Engineer: A phenylalanine sits among leucines and isoleucines on a helical face of our target, a MobC family plasmid mobilization relaxosome protein from Betaproteobacteria.

The target sequence is: MAELKQHPGRTNDDHKFKRNTRFEIKLSEIEYEALIEKWHQSGQHNSMARFARACIFGEEDIVEIHLNNIKQTNIDRLQVAGALGKIGSNFNQIAKQLNSKYDFITAKTLIAELEKIRTELEKISNLNDGE

The starting binder, two helices joined by a loop, is: MSEEKKKLEEIEKRLRIVEKYLEKAKKRLEEVEELDEETKERVKELMEQSLKEIRYEIRILRILMR

Structure prediction before any mutation:
Amino acid sequence: MAELKQHPGRTNDDHKFKRNTRFEIKLSEIEYEALIEKWHQSGQHNSMARFARACIFGEEDIVEIHLNNIKQTNIDRLQVAGALGKIGSNFNQIAKQLNSKYDFITAKTLIAELEKIRTELEKISNLNDGE
Amino acid sequence: MSEEKKKLEEIEKRLRIVEKYLEKAKKRLEEVEELDEETKERVKELMEQSLKEIRYEIRILRILMR
Repeated sequence: MAELKQHPGRTNDDHKFKRNTRFEIKLSEIEYEALIEKWHQSGQHNSMARFARACIFGEEDIVEIHLNNIKQTNIDRLQVAGALGKIGSNFNQIAKQLNSKYDFITAKTLIAELEKIRTELEKISNLNDGE
Repeated sequence: MSEEKKKLEEIEKRLRIVEKYLEKAKKRLEEVEELDEETKERVKELMEQSLKEIRYEIRILRILMR
């Protein structure tokens, strides 16, 4: 009996490689938090979905390699600093838009709230950078 | 470890304060009649984007502290 090629031509076609099929699982809060932690520890995935697919379909070597190369604490501090930078940039753009457009008294309350936010962001940045 | 966890707890606390202030500022943006619609929408988008980032970081910090 010759070897039967039971390799399904799993399909190189566009329709079979499109991610059109949905699968949902429900996770407990603890399981979801563990999934986030594993994704964060991987260090190289920008998308939870991409990370989850790698875990399911046998790309665990990618996760293991990056776990070995990544120090958990430094990643946590860098991620917080990155988020603060993005938020700060957004606030600078908001301030620029508001200052360039008007000098009306009705906007004073909004500006005051933005100043409170900026003060809190500076406190967070100091805490995150304080070694 | 306890010292690092206390620092992360303080960062989370202040991020929640920022979230509250930003929600309030977003509501007040709708009350500013002098802004043109384009500026209002751009500022609202930046606020919403910042809220998404803040909420994501709060969730990550809670996970890291467990």

Analyst: That phenylalanine is the target's F91. Every structure and binding effect here comes from computation, not experiment.

Engineer: Does E53Y, in the binder's second helix, improve recognition of the target?

Analyst: No, predicted recognition is unaffected. Tyrosine lies against target K86 and I87 just as glutamate does, so the starting design remains the current lead.

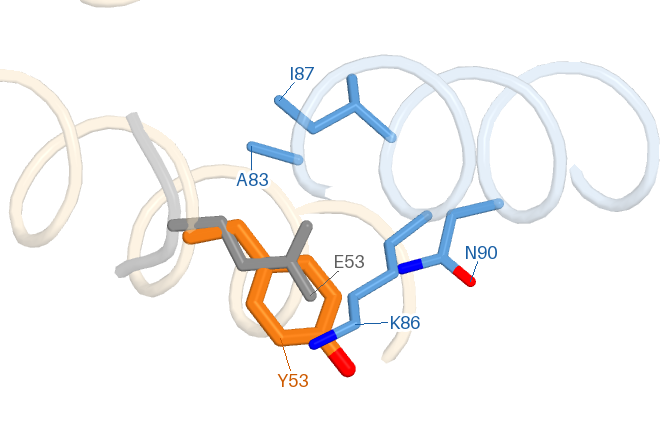
E53Y near target K86 and I87, with the old side chain gray, the new one orange and target residues blue. Each close-up shows one of several predicted models, with close polar atoms joined by dashes; some don't hold up in repeat predictions, and the text doesn't count them.

Engineer: Do K7R and Y21M in the first helix, with M47I in the second, loosen the binder's hold?

Analyst: No, the modelled hold becomes firmer. R7 gives up a hydrogen bond to target G130's backbone and rests against target R77 despite their like charges. M21 keeps tyrosine's contacts with target K116, I117 and E120, while I47 only grazes target I94. No mutation can be credited alone, but all three carry into the current lead.

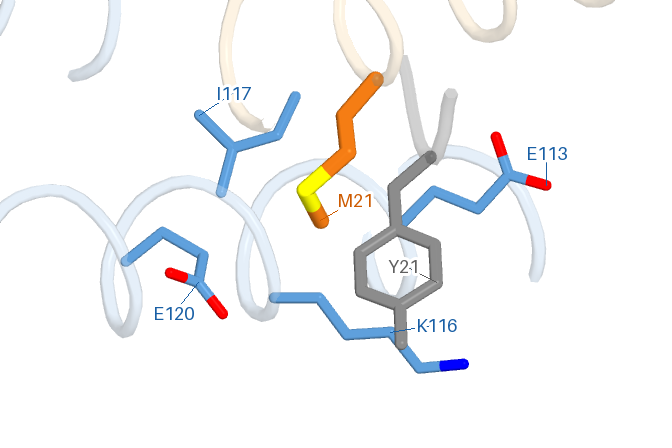
Y21M beside target E113, K116, I117 and E120.

Engineer: If we introduce I17L, R42M and I54F, should we expect improvement?

Analyst: No, expect a decline. L17 and M42 change little locally, but F54 leaves target I87 for L121, and binder S50 loses its hydrogen bond to target N90. The larger ring may disturb the second helix's fit.

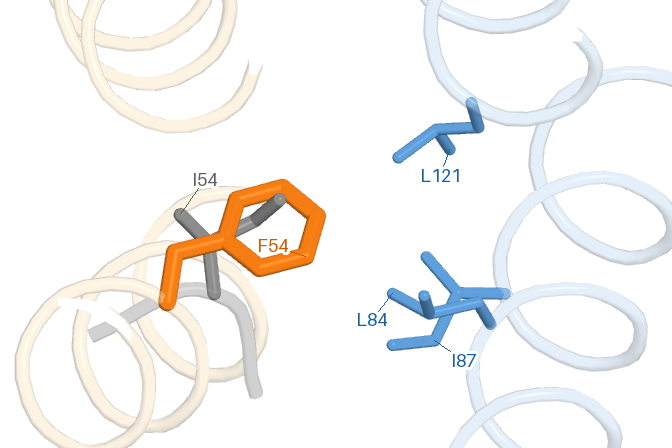
I54F among target L84, I87 and L121.

Engineer: Is binding gained or reduced with T39R, R42M and L46F, all in the second helix?

Analyst: Reduced, by prediction. R39 hydrogen-bonds to target Q97 but brings positive charge near target K101, and M42 still just brushes Q97. F46 trades target Q93 for I87 and F91, while binder S50 and I54 lose their grip on target N90 and I87. Repulsion or crowding could be responsible.

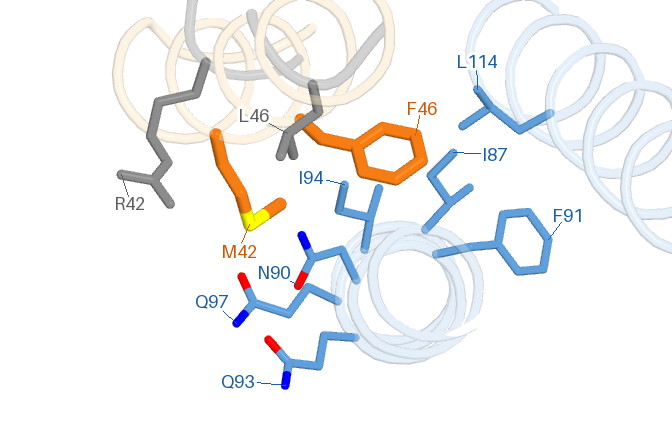
L46F and R42M near target I87, N90, F91, I94 and Q97.

Engineer: Would K24H, E57Q and R59F leave the candidate binding any differently?

Analyst: Essentially no differently, in the model. H24 hydrogen-bonds to target E113, Q57 adds target V80 to its A83 contact, and F59 finds target K16. Lost hydrogen bonds from binder D36 and S50 may offset those gains. The current lead stands.

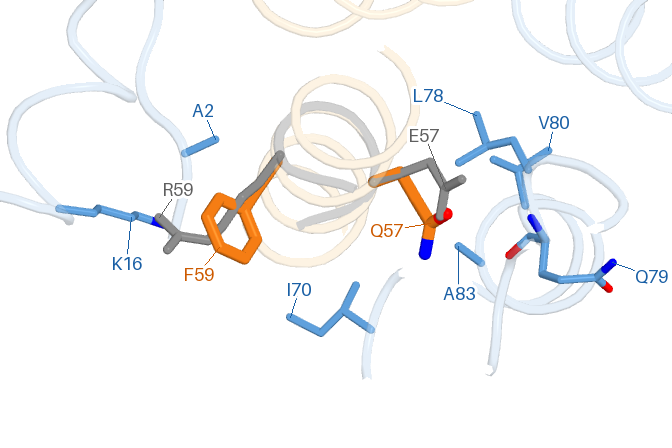
R59F and E57Q with target K16, V80 and A83.

Engineer: Do A25N, E34D and R59F improve recognition?

Analyst: No, predicted recognition worsens. N25 presses a polar amide against target L110 and E113. In the loop, the shorter D34 keeps target F104 but loses T106 and its hydrogen bond. F59 now meets target I70. Placing an amide against leucine may be costly, but it isn't isolated.

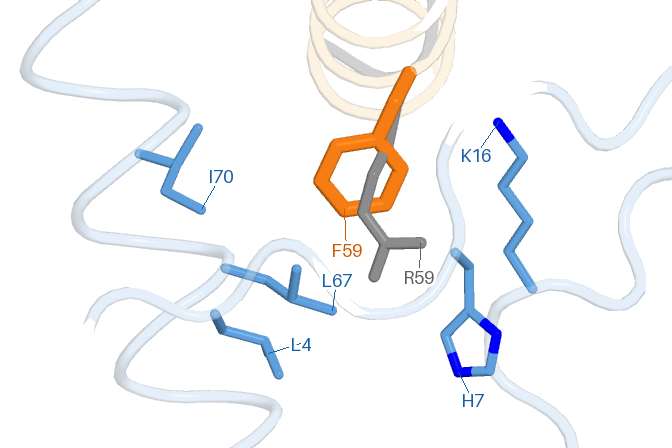
R59F near target K16, L67 and I70.

Engineer: Do S50A, E57D and I63F weaken the hold?

Analyst: No, the computed hold is unaffected, so none is kept. A50 exchanges the hydrogen bond to target N90 for contact with F91, D57 moves from target A83 to V80, and F63 settles against target L67, N68 and K71. Gains and losses may cancel.

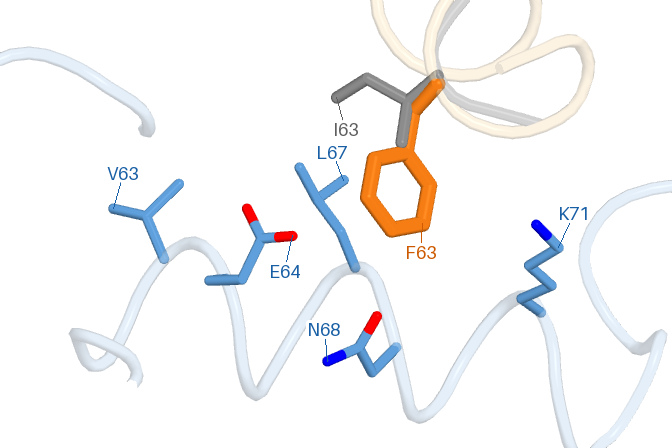
I63F beside target L67, N68 and K71.

Engineer: Should we expect improvement from E34P in the loop?

Analyst: No, expect no meaningful change. Proline keeps target F104 while dropping T106, which suggests that the hydrogen bond to T106 is dispensable.

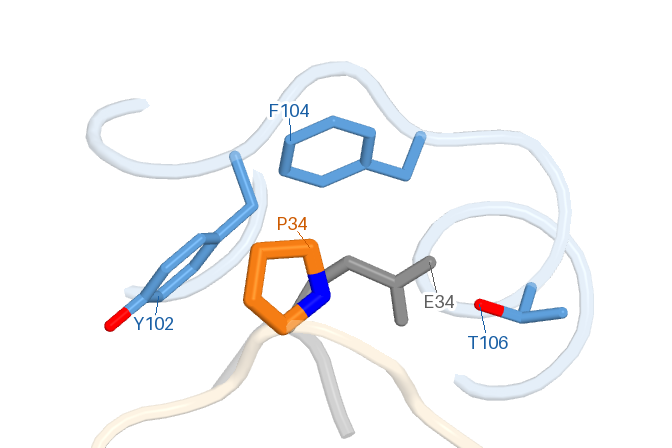
E34P with target Y102, F104 and T106.

Engineer: Is binding gained or reduced with E57D alone?

Analyst: Predicted binding is reduced. The contact again shifts from target A83 to V80. Aspartate is shorter and less helix-friendly, either of which could matter, and its companions in the earlier candidate may have masked the cost.

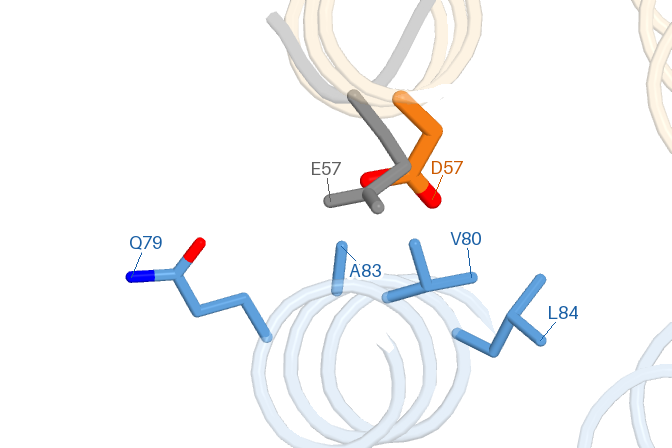
E57D near target Q79, V80, A83 and L84.

Engineer: Would R28E, late in the first helix, make any difference?

Analyst: Essentially none is predicted. Arginine lies against target L110 and forms a salt bridge with E113, whereas glutamate puts like charges together. That pairing apparently contributes little, though the contacts don't say why. We keep arginine.

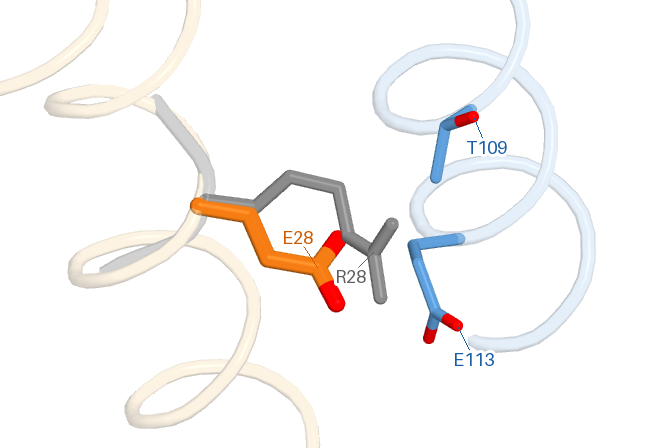
R28E with target T109 and E113.

Engineer: Does V18M, midway along that helix, improve recognition?

Analyst: No, modelled recognition worsens. Methionine keeps valine's contacts with target E120 and L121 and adds I117. Touching more needn't mean fitting better, and this space may suit only a compact side chain.

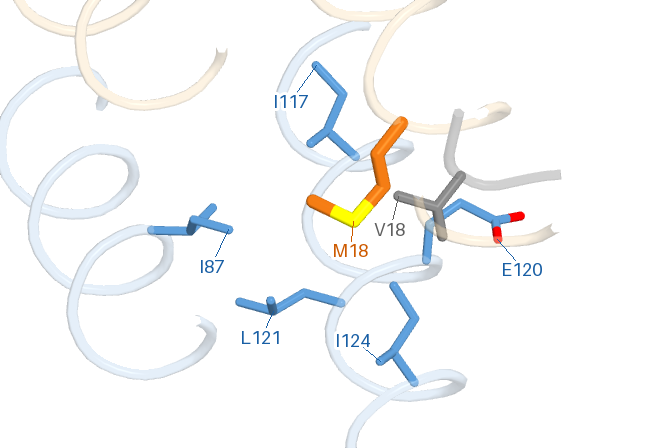
V18M among target I117, E120, L121 and I124.

Engineer: Does R7F loosen the hold?

Analyst: Yes, the predicted hold is reduced. The ring leaves target R77 for L127 and N128, where binder E10 and I11 respectively lose contact. It seems to displace its neighbours, despite removing a like-charge pairing.

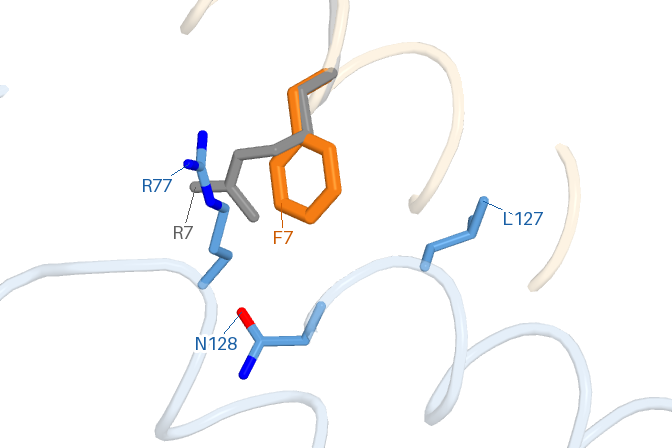
R7F with target R77, L127 and N128.

Engineer: If we introduce V18K, should we expect improvement?

Analyst: No, expect a steep decline. The candidate has no reliably predicted binding arrangement, so there are no new contacts to read. Lysine might have paired with target E120, but a long, charged chain probably fits poorly where valine meets target L121.

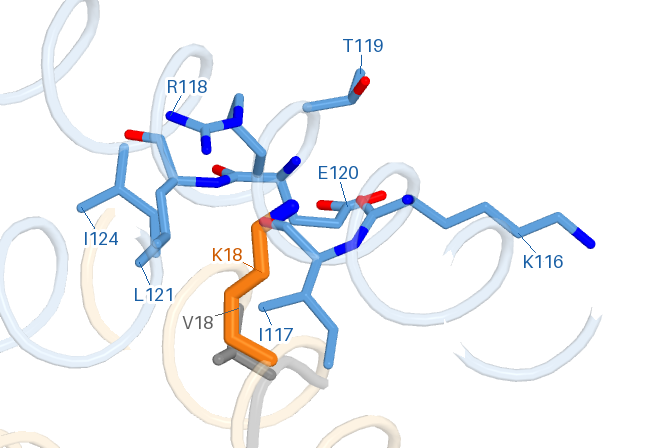
V18K laid onto the current lead's pose, near target I117, E120 and L121.

Engineer: Is binding gained or reduced with I11A, in the same helix?

Analyst: Sharply reduced, by prediction. Isoleucine sits against target L127 and N128, while alanine hardly reaches I124 and L127. A new salt bridge from binder R7 to target E131 doesn't compensate, so nonpolar bulk here looks important.

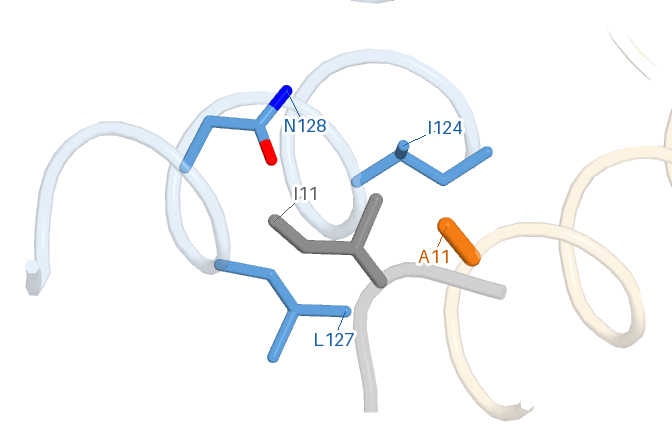
I11A beside target I124, L127 and N128.

Engineer: Would L29V, near the loop, leave the candidate binding any differently?

Analyst: Yes, more strongly in the model, and it joins the current lead. Valine only skims target L110, which leucine leans on. Elsewhere, binder T39 gains a hydrogen bond to target Y102, E57 reaches target Q79, and E34 loses its bond to target T106. The smaller residue may let the loop resettle, but the contacts give no clear explanation.

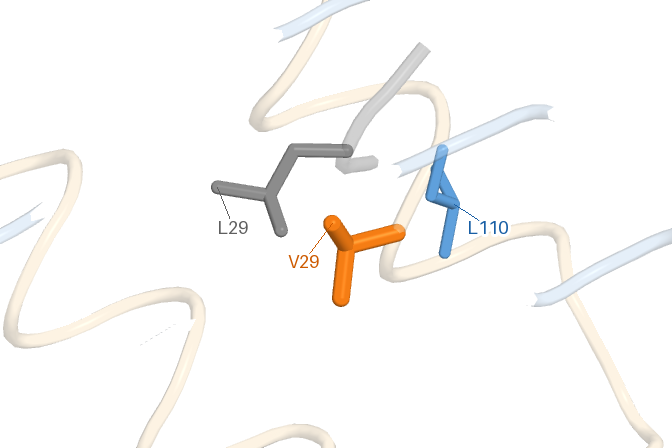
L29V next to target L110.

Engineer: Do L15A, E53N and Y56K improve recognition?

Analyst: No, computed recognition worsens, and the binder shifts position. A15 loosens the contact with target I124, N53 loses a salt bridge to target K86, and K56 gives up a faint contact with target Q79. Since tyrosine is tolerated at binder position 53, the smaller residue at 15 is a plausible but unproven cause.

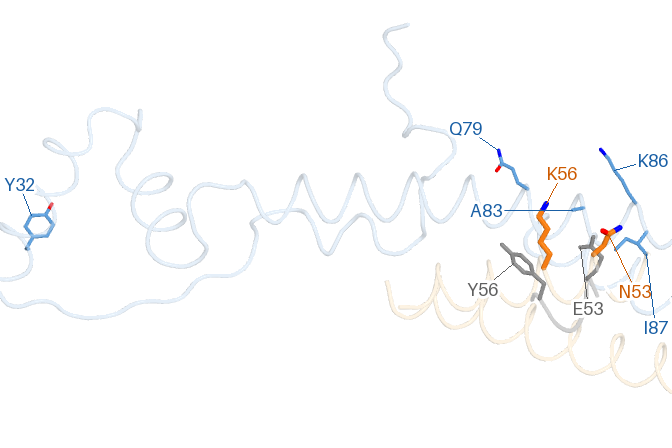
E53N and Y56K near target Q79, K86 and I87.

Engineer: Do A25Y, T39V and L64M weaken the hold?

Analyst: No, the predicted hold becomes firmer, and all three are kept. Where alanine scarcely reaches the target, Y25 lies across target L110, E113, L114 and I117 and hydrogen-bonds to L110's backbone. V39 replaces hydrogen bonds to target K101 and Y102 with nonpolar contact, and M64 reaches target I70 and D76. The ring plausibly fills vacant space, though its share isn't isolated.

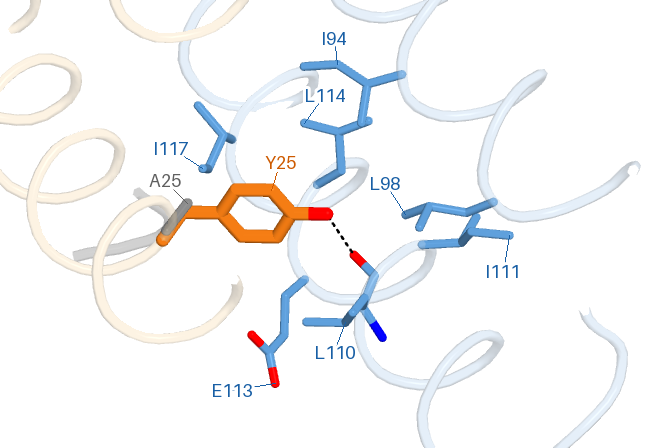
A25Y among target L110, E113, L114 and I117.

Engineer: Which design comes out best overall?

Analyst: That last candidate, carrying K7R, Y21M, A25Y, L29V, T39V, M47I and L64M. It is predicted to bind far better than the start, with a confidently modelled interface.

Its sequence is: MSEEKKRLEEIEKRLRIVEKMLEKYKKRVEEVEELDEEVKERVKELIEQSLKEIRYEIRILRIMMR

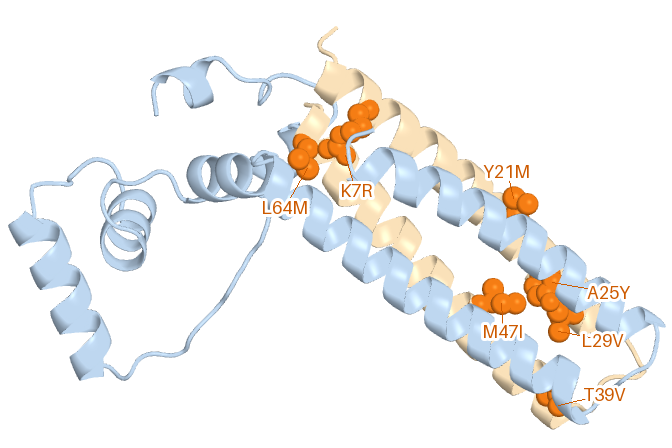
The final complex, target pale blue and binder pale orange, with side chains that differ from the start as orange spheres.

Engineer: What does this target want from a binder?

Analyst: The predictions favor a fitted nonpolar stripe along the binder's first helix: a substantial side chain at 11 against target L127, compact valine at 18 against target L121, and leucines at 15 and 22 against target I124 and F91. Tyrosine at 25 over target L110 and L114 is favored as part of a group, and valine is preferred to leucine at 29. On the second helix, the best design keeps L46 and I54 against target I94 and I87. Around the edges, binder R7 and R14 pair with target D76 and E120, while binder positions 28, 34 and 53 tolerate some change.

The predictions argue against shrinking binder residue 11, lengthening or charging 18, and placing phenylalanine at 7 or aspartate alone at 57. Less certainly, they also disfavor phenylalanine at 46 or 54.